Researcher: The target is the general stress protein FMN-binding split barrel domain-containing protein from an Oceanospirillaceae bacterium.

Target sequence: MNRAGRYGCPETLQDGNVPKVSVMKMIDQIAQQPEKALWQQLSEENRVMLEVDGITDYMQPMLAHPDPSRHTVWFFAKRSNDMFGAIQQPMHARICLMNGHENVWADIHGDIVESEDADAMARHWSVETEAWFDEGRLDPDLMLLAFHPQEAEISAATDNPFTRGYEHMKALFGEQDHPDIGVRKRLDLA

Starting minibinder: MSEEDEEEAKKLMKQLQDLFDEAFELHETGADPEERRKKSKELRIAFKEFKKVNAKIYGEDEEEE

Predicted complex (target, then binder):
Amino acid sequence: MNRAGRYGCPETLQDGNVPKVSVMKMIDQIAQQPEKALWQQLSEENRVMLEVDGITDYMQPMLAHPDPSRHTVWFFAKRSNDMFGAIQQPMHARICLMNGHENVWADIHGDIVESEDADAMARHWSVETEAWFDEGRLDPDLMLLAFHPQEAEISAATDNPFTRGYEHMKALFGEQDHPDIGVRKRLDLA
Amino acid sequence: MSEEDEEEAKKLMKQLQDLFDEAFELHETGADPEERRKKSKELRIAFKEFKKVNAKIYGEDEEEE
């Protein structure tokens, strides 16, 4: 293991303490701050499925580049791809996210359009993206797509069998509350 | 909500994660476009089924529309 330049979080590791933003289980974070949780999930699990309505009947695996300050998820795509080459105006699209490690999923709906934003192109271009384009950012097949979220559903569940035992006890005692075995939130992001 | 629904949701979650991983692998390796599309359609179906079961489990703010 090399000590230098290994990870992408060196600036937050002063004196061995990670900044203590309220460390909560993802279920609690989704329950309390679902929009923040959604953007965090897109940052942590950037391998998503993208579908553009009305063009194809399949979803495309994509690398998401979330940009909450611009209310945008950026994608780098090939113009030669059937789904993306047909985008000529803003179209409805969806992003499906699955994080099996944290048992989180999200279904995000919004509009997608080709963008000419050179700053976004430069900020989000990466080695992973460059591998797909022979001529880099000058590749004539390159499209930058801007996805603007309008609504979403985000959910998480626990694998804890202790929590599932609580659900059984709730049924025995007639309690109608949903126990802390998971959470499901709908968001208006428009 | 029943223990059967919870077990179904766990099964669907694992299936869905496997489908995500498979779809990405097919994409990254440049597999035949028809094979990639077929996997993506399987994933879409699994995702829809998972959402239905998940909505039953976690329900107070679950979809009504």

Modeller: The structures and the effect of each mutation all come from computed predictions, not measurements.

Researcher: Does binding survive the binder mutations L16F, E60R and E63W intact?

Modeller: Yes, predicted binding is about the same. In helix 1, Phe16 rests on target Met98 as leucine did. In the tail, Arg60 grazes target Arg186, while Trp63 gains contact with target Ala152 and Arg186. The pose shifts without a net benefit, so the starting sequence remains the working design.

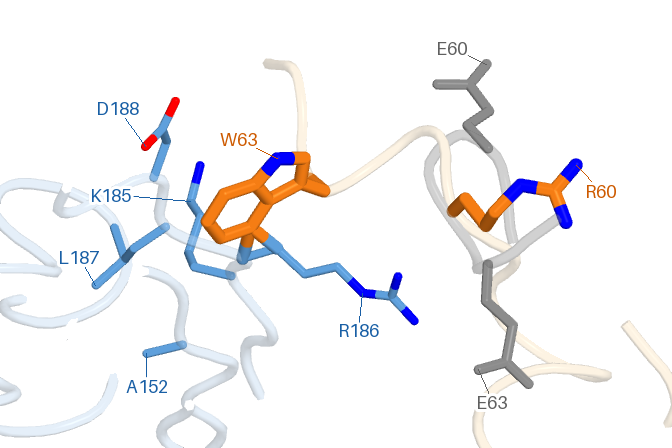
E63W and E60R near target Ala152 and Arg186, with the old binder laid onto the new pose, old side chains gray, new ones orange and target residues blue. Here and below, any dashes link polar atoms that lie close in one sampled model; only those that persist from model to model count as bonds in the text.

Researcher: Is this binder improved by R44E, A55G and E62D?

Modeller: It appears not; the prediction hardly moves, and none is kept. In helix 2, Glu44 turns a salt bridge with target Glu51 into a pairing of like charges, and Gly55 mostly lets go of target Arg184. Asp62 stays peripheral. The contacts don't explain why these losses cost so little.

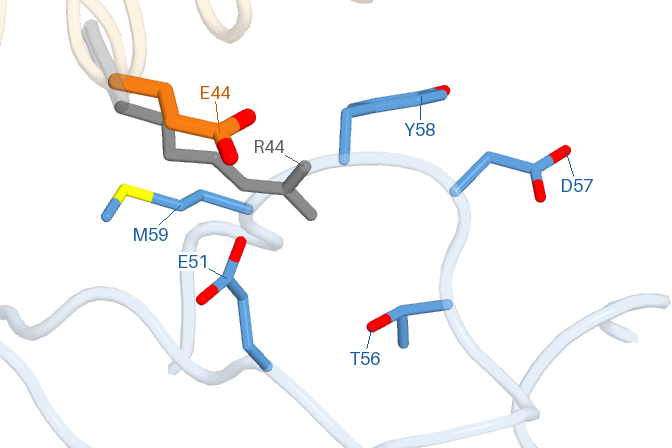
R44E beside target Glu51 and Met59.

Researcher: Is the R37K, E60L version a better binder than the working design?

Modeller: No, they're predicted to be on par, so the working design stands. Lys37 in helix 2 still lies against target Tyr58 but lacks arginine's salt bridge to target Asp82, which suggests that bridge is dispensable. Leu60 settles on target Arg184.

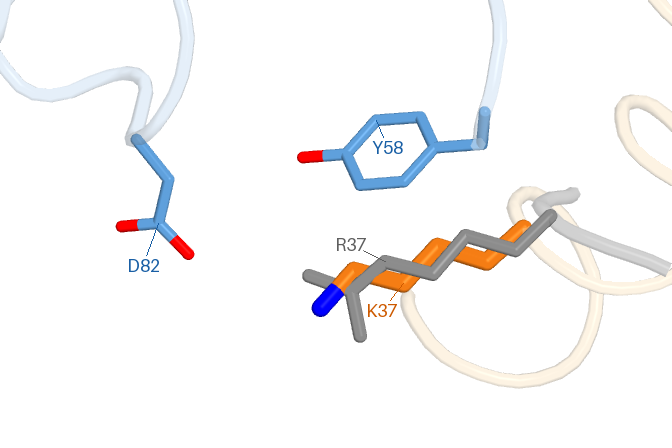
R37K beside target Tyr58 and Asp82.

Researcher: Does binding survive L43K, E60Q and E65R intact?

Modeller: No, predicted binding weakens sharply, and the candidate is dropped. It cannot be placed reliably, so its contacts are unknown. The two tail positions had little contact to lose, whereas Leu43 in helix 2 sat against target Met49. Putting a charge on that nonpolar surface is the likeliest problem.

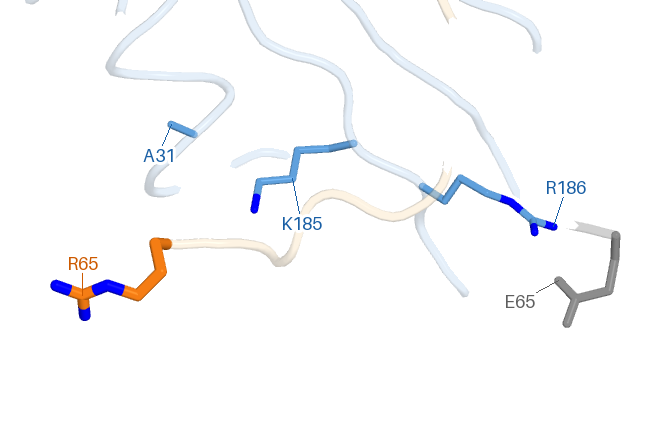
E65R near target Lys185 and Arg186, with the variant laid onto the earlier design's pose.

Researcher: Is the binder improved by K10E, R37F and K51N?

Modeller: It appears not; modelled binding is far worse, so none stays. Glu10 in helix 1 turns a like-charge pairing with target Arg164 into a salt bridge. However, Phe37 gives up the bridge to target Asp82, and Asn51 in helix 2 loses those to target Asp107 and Glu153. Losing the Asp82 bridge was tolerated before, so suspicion falls on position 51.

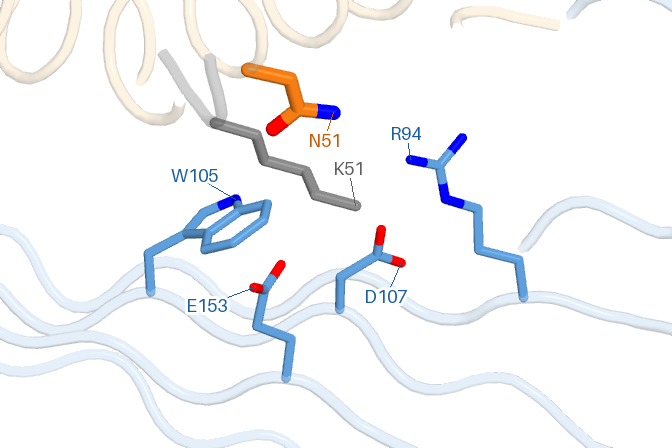
K51N among target Arg94, Trp105, Asp107 and Glu153.

Researcher: Does the A23D, Y58K candidate bind better than the working design?

Modeller: No, it's predicted to be a much poorer binder, with no dependable placement, and is discarded. Ala23 in helix 1 sat at the edge of target Met49 and Pro61. The binder's Tyr58, ending helix 2, lay on target Ala157, Ile181 and Gly182. Both mutations bring charge to largely nonpolar patches, so either could be responsible.

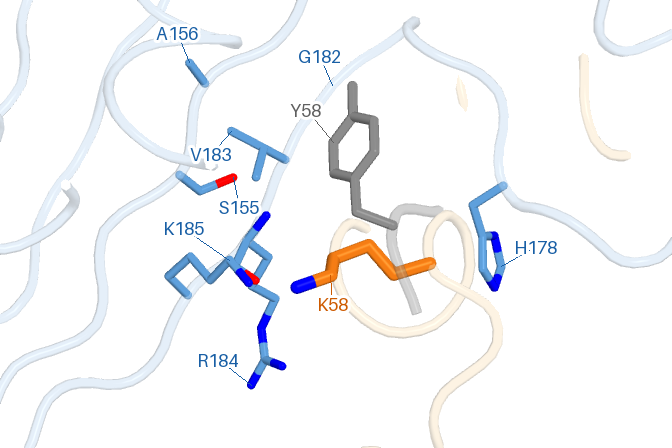
Y58K near target Gly182, Val183 and Arg184, with the variant laid onto the earlier design's pose.

Researcher: Does binding come through E6L, K51R and Y58A intact?

Modeller: No, it is expected to weaken greatly, and these are left behind. The pose shifts, and Leu6 in helix 1 trades a salt bridge with target Arg164 for contact with target Ile181. Arg51 keeps the bridge to target Asp107 but not Glu153. Ala58 meets target Arg184 instead of the patch tyrosine covered, and may be too small to anchor that end.

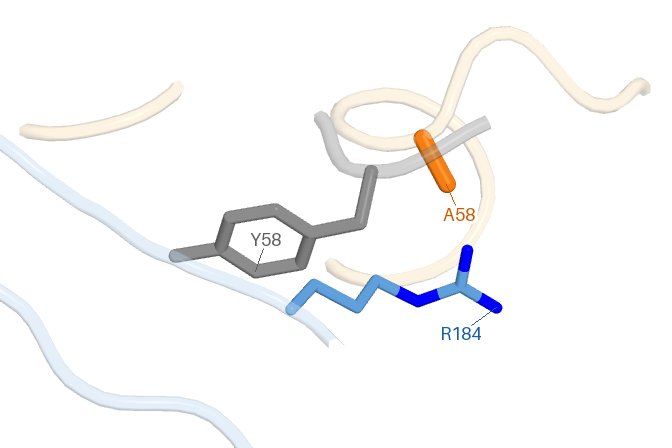
Y58A beside target Arg184, with the old binder laid onto the new pose.

Researcher: Do F20I and E65K improve the binder?

Modeller: It appears not; predicted binding worsens, and neither is kept. Phe20 in helix 1 spans target Met49, Cys96, Leu97 and Met98, while isoleucine reaches only Met98. Position 65 has no lasting contact either way, so the loss probably comes from removing a broad ring from these strands.

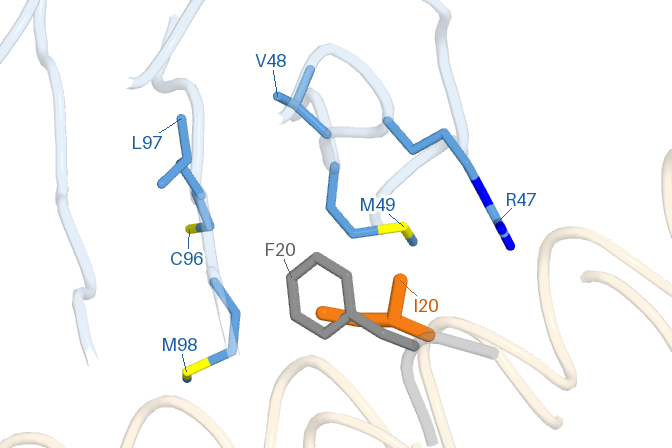
F20I against target Met49, Cys96, Leu97 and Met98.

Researcher: Is the K41R, Y58H version a better binder than the working design?

Modeller: Yes, it's predicted to be the better binder and becomes the working design. Arg41 in helix 2 keeps lysine's salt bridge to target Asp57 and also presses against that residue. His58 leaves target Ala157 but runs along target Ile181, Gly182, Val183 and Arg184. Either closer fit could account for the gain.

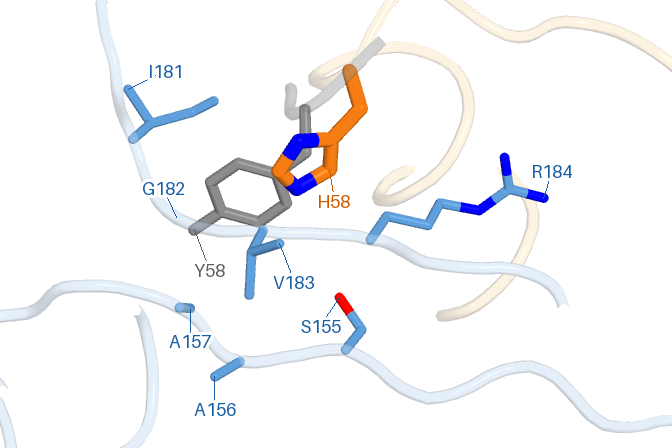
Y58H beside target Ala157 and Ile181 through Arg184.

Researcher: Does binding survive F20E, R41A and E64K intact?

Modeller: No, it weakens in the prediction, so the working design stands. Glu20 retains only target Met49 and Met98 from the ring's wider footprint, placing a charge against nonpolar side chains. Ala41 loses the bridge to target Asp57, and Lys64 in the tail merely brushes target Arg186. The first two are both plausible causes.

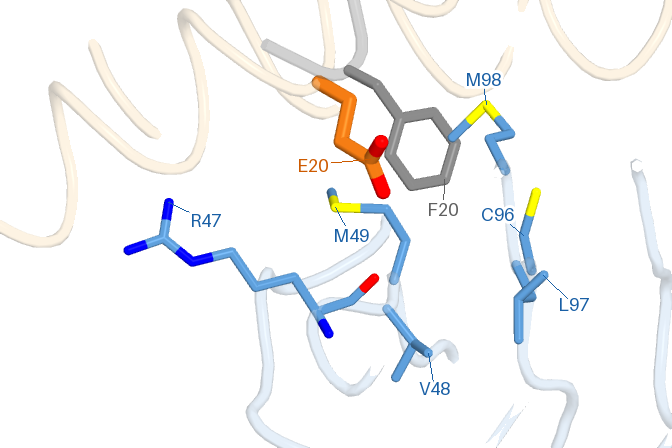
F20E near target Met49, Cys96 and Met98.

Researcher: Is this binder improved by Q17S, F24I and R37L?

Modeller: It appears not; computed binding worsens, and the candidate is dropped. In helix 1, the shorter Ser17 loses glutamine's hydrogen bond to the backbone of target Gly100. Ile24 keeps target Arg47 and Met49 but loses Val48, Pro61 and Met62. Leu37 still touches target Tyr58, so reduced reach along helix 1 seems the likelier explanation.

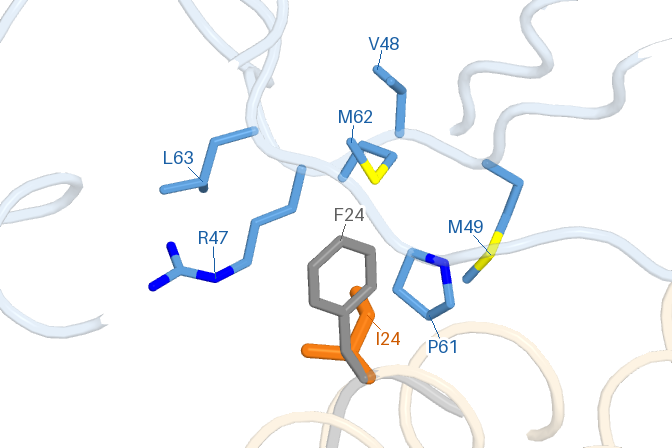
F24I among target Arg47, Met49, Pro61 and Met62.

Researcher: Does the K10Y, M13S, L43F candidate bind better than the working design?

Modeller: Yes, it's predicted to, and all three carry forward. Where Leu43 touched only target Met49, phenylalanine also covers Met59, Cys96 and Met98, sulfur-bearing side chains that suit an aromatic ring. In helix 1, Tyr10 gains target Pro161, and Ser13 meets target Trp105 where methionine met Asn103. Fuller nonpolar packing may explain the gain, though no mutation is isolated.

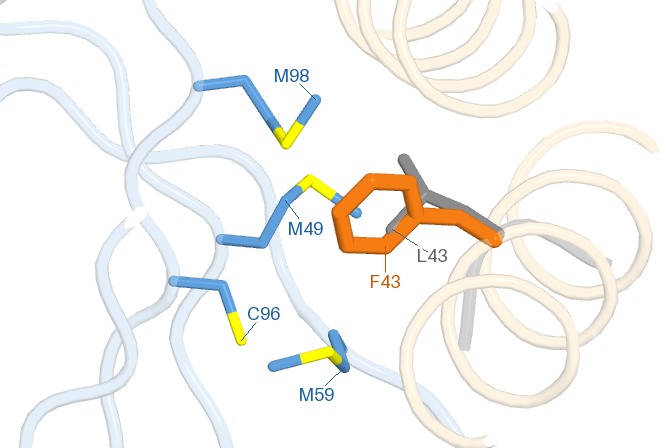
L43F among target Met49, Met59, Cys96 and Met98.

Researcher: Does binding survive S2R, E6I and A23V intact?

Modeller: Yes, and it is predicted to improve, making this the working design. Glu6 touched target Ile181, and the nonpolar Ile6 adds target Phe162 and Pro179. Val23 reaches target Pro61 as well as Met49, while Arg2, near the N-terminus, stays free. The binder's Tyr10 also gains hydrogen bonds to target Thr158, so several adjustments may contribute.

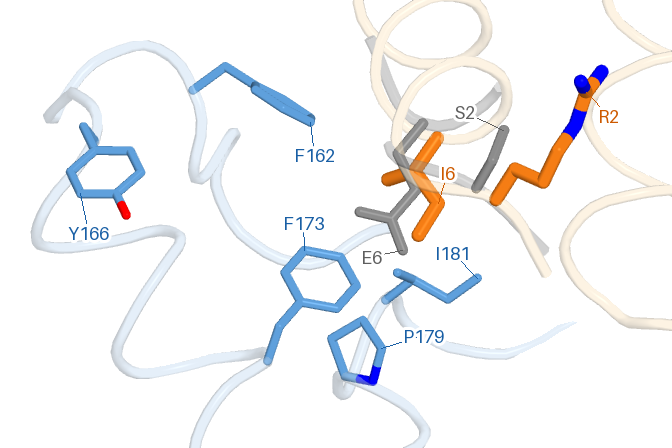
E6I and S2R, with target Phe162, Pro179 and Ile181.

Researcher: Is the binder improved by E28H and H58Y?

Modeller: It appears not; modelled binding worsens, so neither stays. His28 in helix 1 loses glutamate's faint contacts with target Arg47 and Trp132. The restored binder Tyr58 hydrogen-bonds to the backbone of target Val183 but leaves Ile181, and binder Tyr10 loses its bonds to target Thr158. This fits a preference for histidine at 58 without proving it.

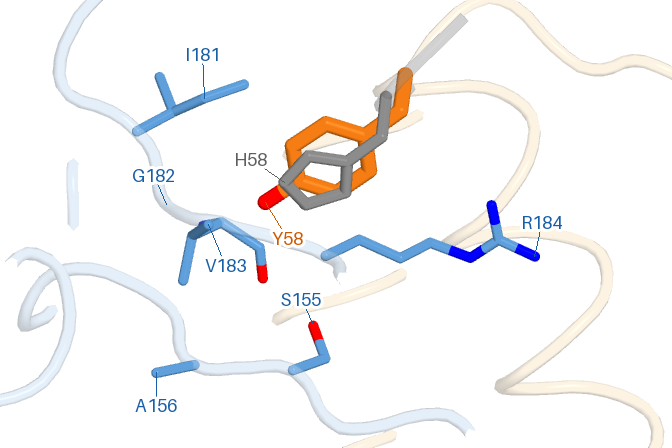
H58Y beside target Ile181 through Arg184.

Researcher: Is the E60D, E62M version a better binder than the working design?

Modeller: No, they're on par in the prediction, and neither mutation is adopted. The shorter Asp60 loses salt bridges to target Arg184 and Arg186, while position 62 stays unengaged. Those tail bridges apparently contribute little.

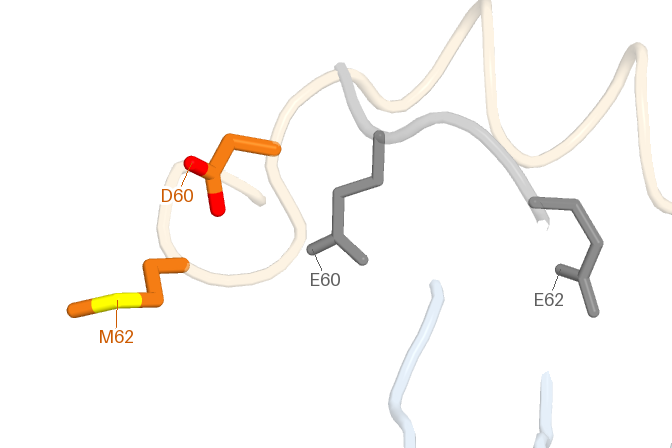
E60D and E62M, with the old binder laid onto the new pose and no target residue close enough to draw.

Researcher: Does binding come through D21L, F24H and F50L intact?

Modeller: No, it is expected to weaken, and the candidate is set aside. Leu21 in helix 1 forfeits the salt bridge to target Arg47. His24 gains a hydrogen bond to the backbone of target Val48 but no longer covers Met49. Leu50 in helix 2 still meets target Trp105. The new bond seemingly cannot repay the losses, which again include binder Tyr10's bonds to target Thr158.

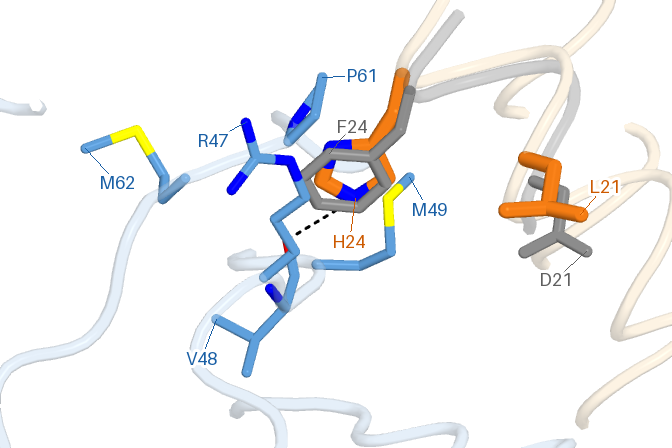
F24H and D21L near target Arg47, Val48, Met49 and Pro61.

Researcher: Is this binder improved by R44F, F47K and N54L?

Modeller: It appears not; predicted binding is far worse, and none is kept. All three lie in helix 2, and the pose shifts. Phe44 loses the bridge to target Glu51, a loss tolerated earlier. Lys47 pairs with target Asp107 but leaves Met98 and sits near the positive Arg94. Leu54 trades a hydrogen bond to target Ser155 for contact with Phe173. The mutations at 47 and 54 are the stronger suspects.

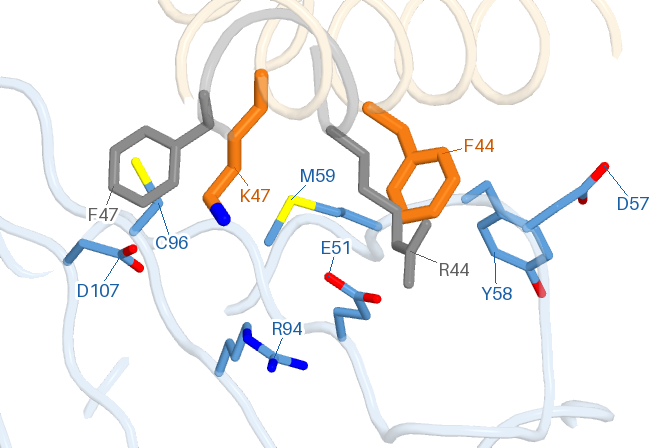
R44F and F47K among target Glu51, Met59, Arg94 and Asp107.

Researcher: Which design is best overall?

Modeller: The one carrying S2R, E6I, K10Y, M13S, A23V, K41R, L43F and Y58H. It is predicted to bind far better than the start, with a confidently modelled interface.

Final sequence: MREEDIEEAYKLSKQLQDLFDEVFELHETGADPEERRKKSREFRIAFKEFKKVNAKIHGEDEEEE

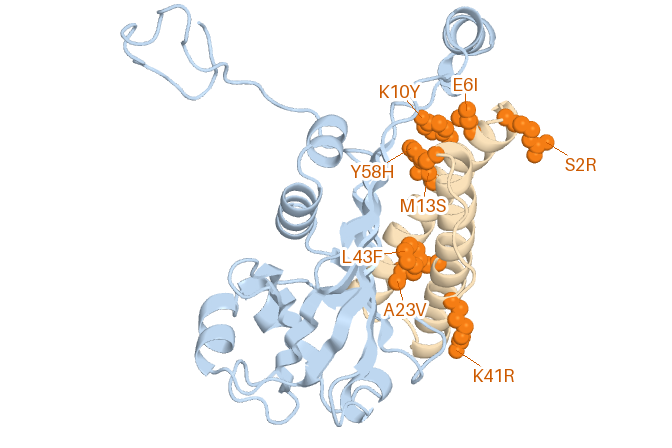
The whole final complex, with the target pale blue, the binder pale orange and side chains that differ from the start as orange spheres.

Researcher: What does this target want from a binder?

Modeller: The predictions favor broad nonpolar coverage of target Met49, Met59, Pro61, Cys96 and Met98, supplied by binder Phe20, Phe24, Phe43 and Phe47, with Val23 alongside. Beyond that core, they favor a nonpolar Ile6 against target Phe162 and Ile181, Tyr10 packing and hydrogen-bonding at target Thr158, and His58 along target Ile181 to Arg184.

Around the edge, the favored designs pair binder Asp21 with target Arg47, binder Arg41 with target Asp57, and binder Lys51 with target Asp107. Binder Gln17 and Asn54 hydrogen-bond to target Gly100 and Ser155, respectively.

Because the mutations came in groups, each preference is an inference. The predictions argue against charges at binder positions 20, 23, 43, 47 and 58, and against replacing the rings at 20, 24 or 58 with smaller aliphatic side chains. Extra tail contacts bring no predicted gain.